User: My target is a type II toxin-antitoxin VapC family toxin from Glycomyces: MIFYMDSCALIKLIKSESESAALRAWMKGLGAEDAMATSELTELELTRTLTRHGYSAEEASERVNSTLDLLGVVEYTRVVLRTAISYRIQRLGTLDSIHLATAELFRFQLGAFVTYDKELTAAAEHQGLQVIAPGAA

The starting binder is this nanobody: QVQLVESGGGLVQAGGSLRLSCAASGSMFSIREMGWYRQAPGKQRELVAAIRRSGKTNYADSVKGRFTISRDNAKNTVYLQMNSLKPGDTAVYYCNLEIQGLWGLEEYWGQGTQVTVSS

Backbone model:
Amino acid sequence: MIFYMDSCALIKLIKSESESAALRAWMKGLGAEDAMATSELTELELTRTLTRHGYSAEEASERVNSTLDLLGVVEYTRVVLRTAISYRIQRLGTLDSIHLATAELFRFQLGAFVTYDKELTAAAEHQGLQVIAPGAA
Amino acid sequence: QVQLVESGGGLVQAGGSLRLSCAASGSMFSIREMGWYRQAPGKQRELVAAIRRSGKTNYADSVKGRFTISRDNAKNTVYLQMNSLKPGDTAVYYCNLEIQGLWGLEEYWGQGTQVTVSS
Repeated sequence: MIFYMDSCALIKLIKSESESAALRAWMKGLGAEDAMATSELTELELTRTLTRHGYSAEEASERVNSTLDLLGVVEYTRVVLRTAISYRIQRLGTLDSIHLATAELFRFQLGAFVTYDKELTAAAEHQGLQVIAPGAA
Repeated sequence: QVQLVESGGGLVQAGGSLRLSCAASGSMFSIREMGWYRQAPGKQRELVAAIRRSGKTNYADSVKGRFTISRDNAKNTVYLQMNSLKPGDTAVYYCNLEIQGLWGLEEYWGQGTQVTVSS
């Protein structure tokens, strides 16, 4: 199965947050037939988040690249753009629409969409995707 | 499928310059690393220079200060500017890509381009 990871999930692998241990345990439970994927735009989001938290350019680059080495990184394409434009969900932000559209490339092999963002969860469920947030209450 | 188009090789006098390029197409996944390897007759293929999507570079000691690697992520193209060429730089130069797919890193090689440095 394929598991799509958004930036709020992946940041927990870089910054220790309350859900980080549960997320890592969930990832360890994945089998050889399972894979994780994200958008190339996640690199931007992680880099901006670490910058806002005072990481040096070198440290931010190292942490972001180490994290992205764990999974498939999907290029932003016109197919993704057109899918993101097609959404009629009022509470869906621009970058979240790109995450959702990227995950839909794998719809028939998708085990879950992994996010901790409530509005993105609602949007993904609206599109018929299963959502998980390991360790969330 | 992933396709690589290499260019820029040839014959040059010692002290001269050449610029190699390699354009990639056909993958839905981000190219993690692009680079150049070279192989001289009777020798093992060796890394010359590599560049990550972030712009971080890695050079072989034998080319530091003379060769510059760069990439244009919008075109998925890597360039190797080779200055102050020496006869010892004579080799077939191969473009190399590492692509992060769902099932791990996938490696792709160009067909090679000959660089010959005359004394």

Where do they meet?

Expert: Numbering each chain sequentially, binder M28 and S30 in CDR1 form backbone hydrogen bonds with target E75 and V73. Binder M28, F29 and CDR3's L102 and W103 cover a nonpolar patch made of target I2, A35, V74, L105 and F106, while binder R32 forms a salt bridge with target D69. All structures and binding changes here are computed, not measured in the lab.

User: Classify the binder's M28K variant as affinity-enhancing, affinity-reducing or neutral.

Expert: Predicted to be affinity-reducing, so the starting design remains the reference, meaning the best so far. Methionine lies against target L105 and F106, whereas the lysine variant cannot be placed reliably. A charged tip probably suits those nonpolar neighbors poorly.

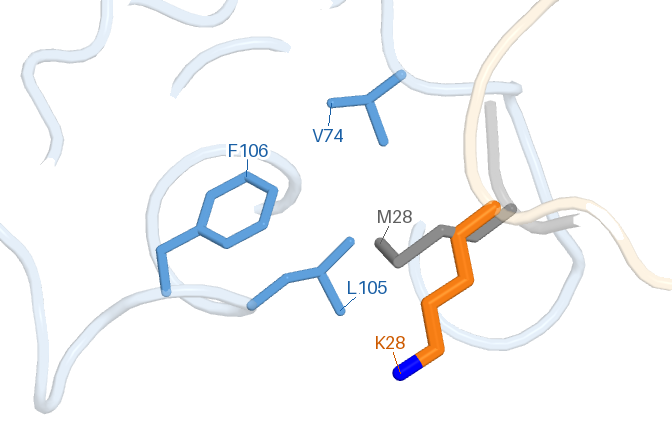
M28K, with the old side chain gray, the new one orange, and target V74, L105 and F106 blue. Only one of the repeated predictions is pictured each time, with dashes for its possible hydrogen bonds; the description keeps to bonds found in a majority of the models.

User: Is the variant with M28L, F29L and S30F a poorer binder than the reference?

Expert: Yes, far poorer in the prediction. The original residues grip target V73 through E75 and F106, and no dependable arrangement emerges without them. All the replacements are hydrophobic, suggesting that shape matters too, but their effects cannot be separated.

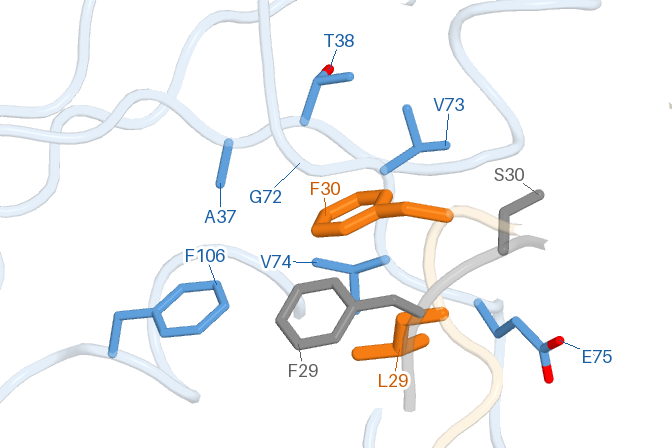
S30F and F29L overlaid on the reference pose, near target V73, V74 and F106.

User: Rate S30G, I31V and L102M together as a modification to binding.

Expert: Very harmful, by prediction. Binder S30 touches target V73, L102 meets target I2, A35 and F106, and I31 has no steady partner. The variant's placement is uncertain. Glycine might loosen CDR1, or methionine might fit the patch less well.

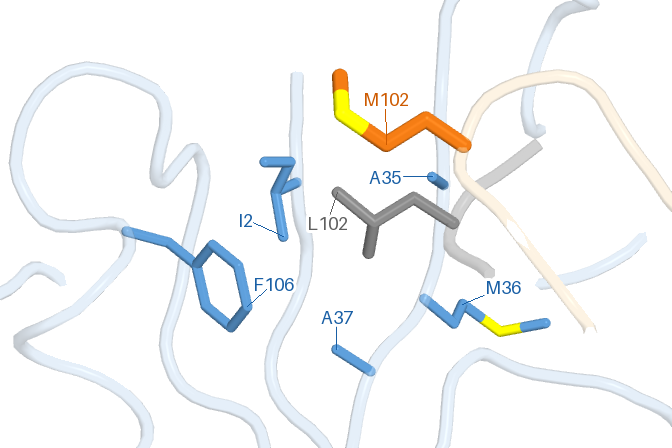
L102M overlaid on the reference pose, near target I2, A35 and F106.

User: Predict the direction in which F29T shifts affinity.

Expert: Downward; predicted affinity drops steeply. The phenylalanine ring rests on target V74 and F106, and with threonine no convincing complex forms. A small, polar side chain probably cannot cover that hydrophobic surface.

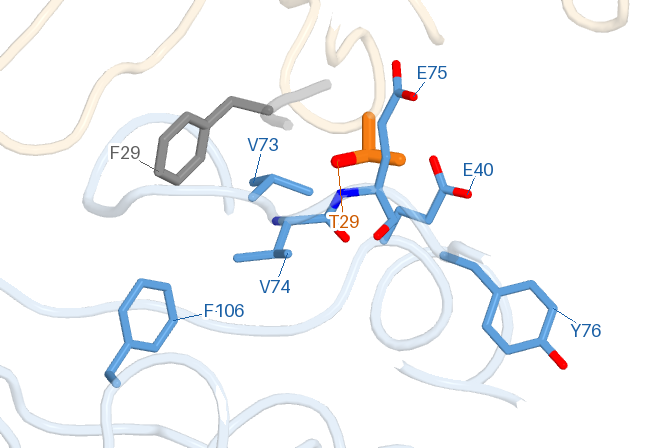
F29T overlaid on the reference pose, near target V74 and F106.

User: If you tried S27T, R52G, S54G and L102Y, what would you anticipate?

Expert: A large decline in computed binding. Binder S27, R52 and S54 only graze target E75, D69 and N65, respectively, while L102 sits on the nonpolar patch. Tyrosine could crowd it, but with several substitutions and no trustworthy pose, that is a guess.

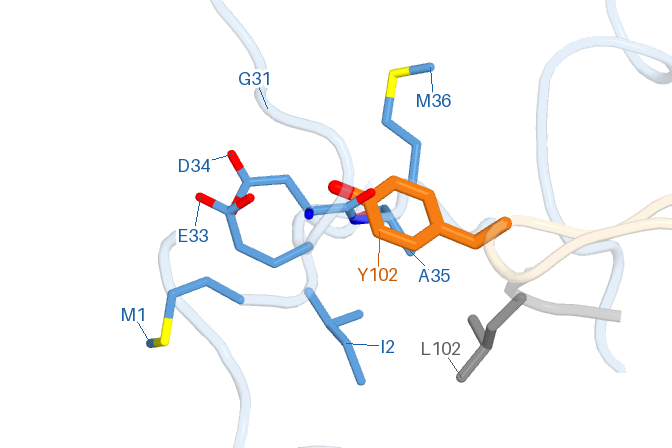
L102Y overlaid on the reference pose, near target I2, D34 and A35.

User: How would you classify G101F: enhancing, reducing or neutral?

Expert: It reduces predicted affinity. This CDR3 glycine only brushes target G72, and the variant has no clear docking position. The contacts explain little, though the loop may need glycine's flexibility.

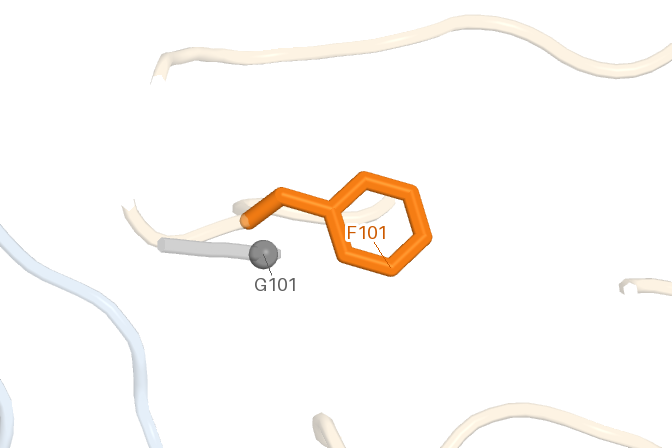
G101F, with no target residue close enough to be drawn.

User: Does the variant with S30T, R52K and S54A bind more poorly than the reference?

Expert: No, it is predicted to bind better and becomes the reference. Binder T30 keeps the backbone bond and packing with target V73 and also reaches target E40 and E75. In CDR2, K52 and A54 make no lasting contact. Threonine's extra methyl plausibly fills a small gap, although its contribution is not isolated.

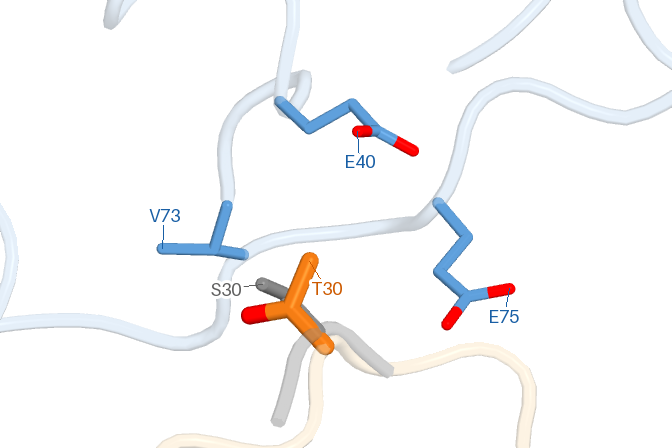
S30T beside target E40, V73 and E75.

User: How do M28E, T30S, E33Y and L105V in the binder rate together?

Expert: Most likely very harmful, with no reliable complex predicted. Glutamate would bring charge to target L105 and F106, and serine removes the methyl from a residue nestled among target E40, V73 and E75. Either could contribute. The binder's own E33 and L105 have no steady target contact in the reference.

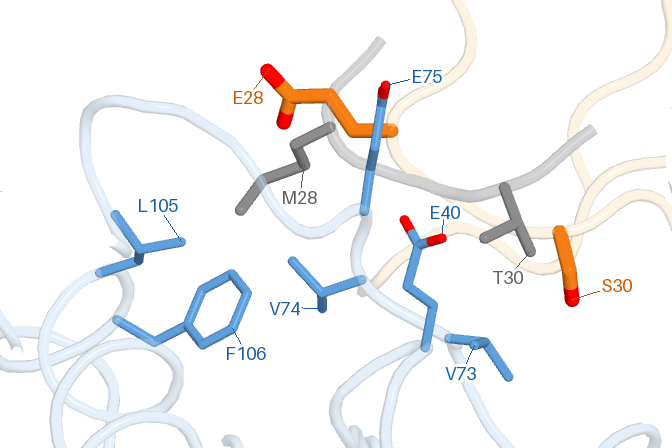
T30S and M28E near target E40, V73, E75, L105 and F106.

User: Which way does W103F shift affinity?

Expert: Neither way; predicted affinity is about unchanged, so the reference keeps W103. Tryptophan touches target E33 and A35, while phenylalanine retains only A35. The larger ring's extra reach seems to add little.

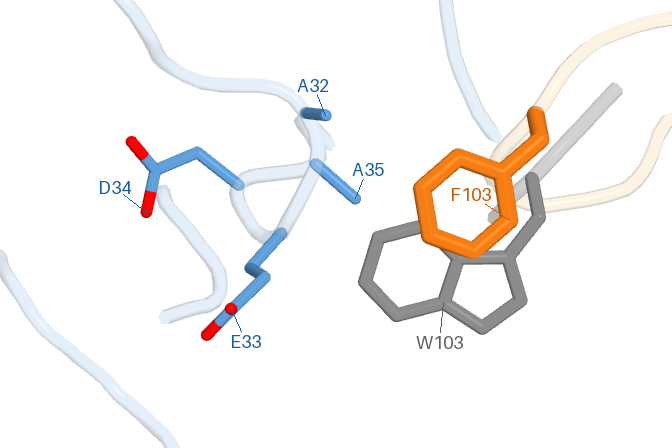
W103F beside target E33 and A35.

User: What outcome would you anticipate from Q100R?

Expert: An improvement in modelled binding, and it is carried forward. Glutamine in CDR3 merely skims the target. Arginine forms a salt bridge with target D69, hydrogen-bonds to N65, lies along L68 and V73, and pairs its backbone with that of V73. Its long stem and positive tip appear well matched to nonpolar residues beside an acid. Binder M28 also gains contact with target V74, and binder L105 with target D69.

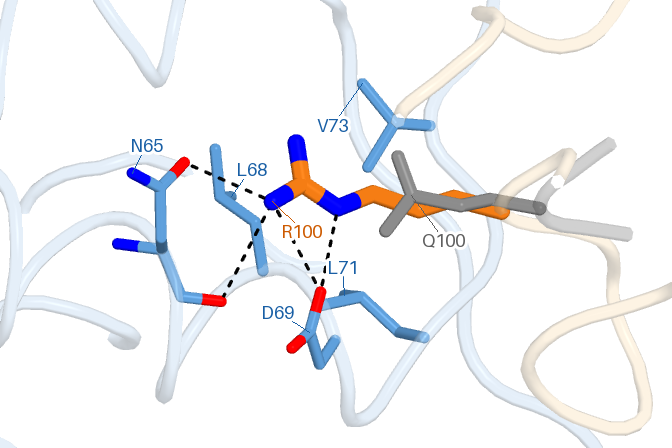
Q100R among target N65, L68, D69 and V73.

User: Classify the variant combining A54S, T57I, N58D and W103R.

Expert: Affinity-enhancing in the prediction, making it the new reference. Binder W103 leans on target E33, D34 and A35, but R103 has no stable partner, and the substituted CDR2 positions have none before or after. The contacts do not explain this gain.

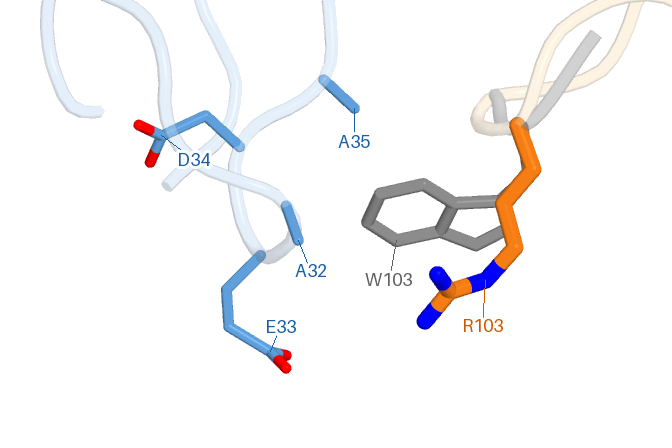
W103R near target E33, D34 and A35.

User: Is the nanobody's L105I variant a poorer binder than the reference?

Expert: No, it is expected to bind better, and the reference now includes it. Both side chains rest against target D69. Isoleucine branches closer to the backbone and might steady CDR3, but the unchanged contact leaves the cause open.

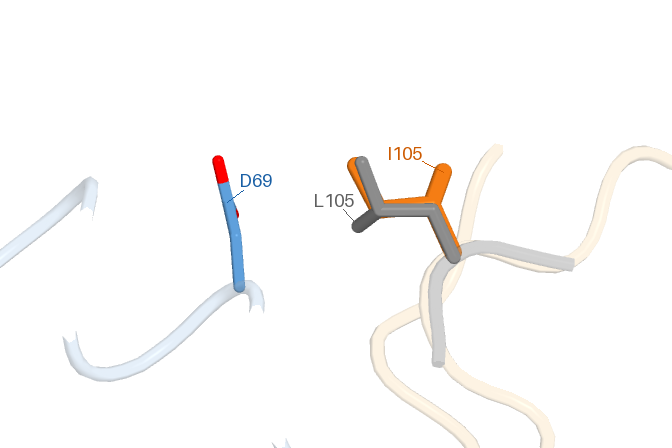
Binder L105I beside target D69.

User: Rate the combination of F29Y, T30H and R100V.

Expert: Very harmful to predicted binding, with no credible pose. Valine cannot reproduce arginine's bonds to target N65 and D69. Histidine adds bulk near target V73, and tyrosine adds a hydroxyl to the ring lying on target G72, V74 and F106. Any of these could be responsible.

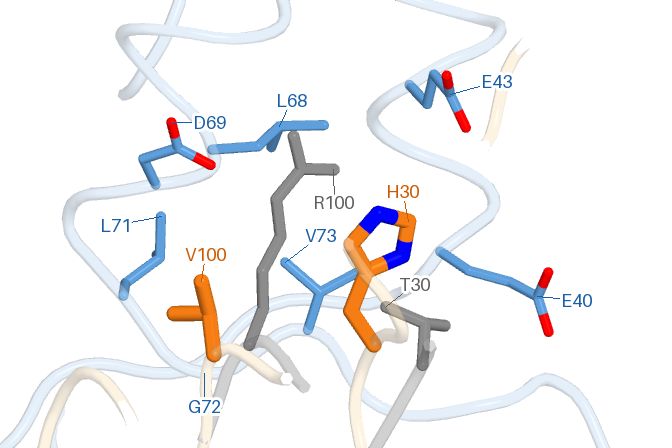
R100V and T30H overlaid on the reference pose, near target E40, L68, D69 and V73.

User: In which direction does T30F move affinity?

Expert: Sharply downward, as computed. Phenylalanine keeps the backbone pairing and packing with target V73, but loses threonine's additional hydrogen bond to that backbone and its contacts with target E40 and E75. Binder R53 switches its salt bridge from target E43 to E75, while binder M28 and R32 lose packing against target V74 and D69. The ring seems too large, disturbing its neighbors.

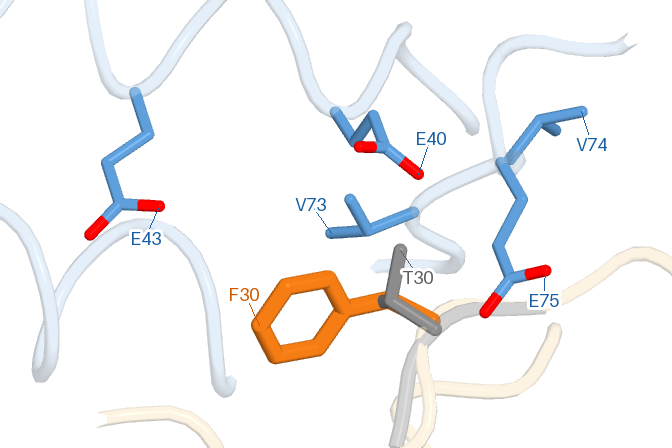
T30F beside target E40, E43, V73 and E75.

User: If you tried F29L alone, what would you expect?

Expert: A decline in predicted binding, so F29 stays. Leucine still touches target G72 and V74 but misses F106, and binder M28 loses target V74 and L105. Binder L102 shifts from target A35 to F106, and R103 picks up target E33 and A35, apparently without compensating. Leucine probably lacks the ring's reach.

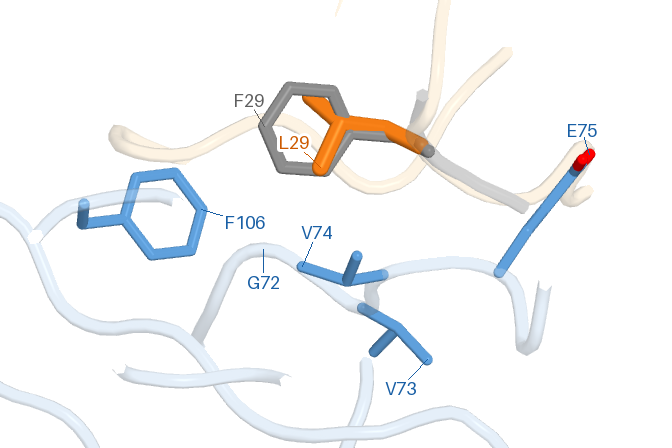
F29L beside target G72, V74 and F106.

User: Which design is best overall?

Expert: The one carrying S30T, R52K, T57I, N58D, Q100R, W103R and L105I, with position 54 back to serine. It is predicted to bind far better than the start: QVQLVESGGGLVQAGGSLRLSCAASGSMFTIREMGWYRQAPGKQRELVAAIKRSGKIDYADSVKGRFTISRDNAKNTVYLQMNSLKPGDTAVYYCNLEIRGLRGIEEYWGQGTQVTVSS

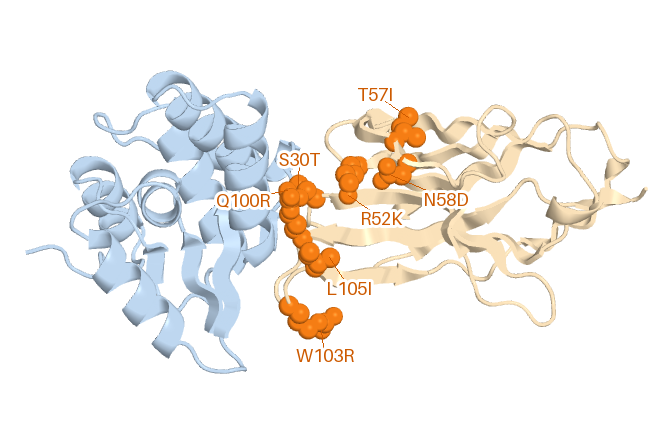
The final complex, with the target pale blue, the binder pale orange, and side chains that differ from the start as orange spheres.

User: What does this target want from a binder?

Expert: The predictions favor backbone pairing along target G72 to E75, supplied by binder M28, T30, R100 and G101. Around that, they favor a flexible nonpolar side chain at binder position 28 and phenylalanine at 29 to cover target V74 and F106, with compact threonine at 30. Positive charge suits the acidic residues nearby: binder R32 and R100 pair with target D69, and binder R53 with target E40 and E43. In CDR3, L102 covers target A35, isoleucine is preferred to leucine at 105, and 103 need not be aromatic.

They disfavor charge at binder position 28, smaller side chains at 29, and bulky rings at 30 or 101.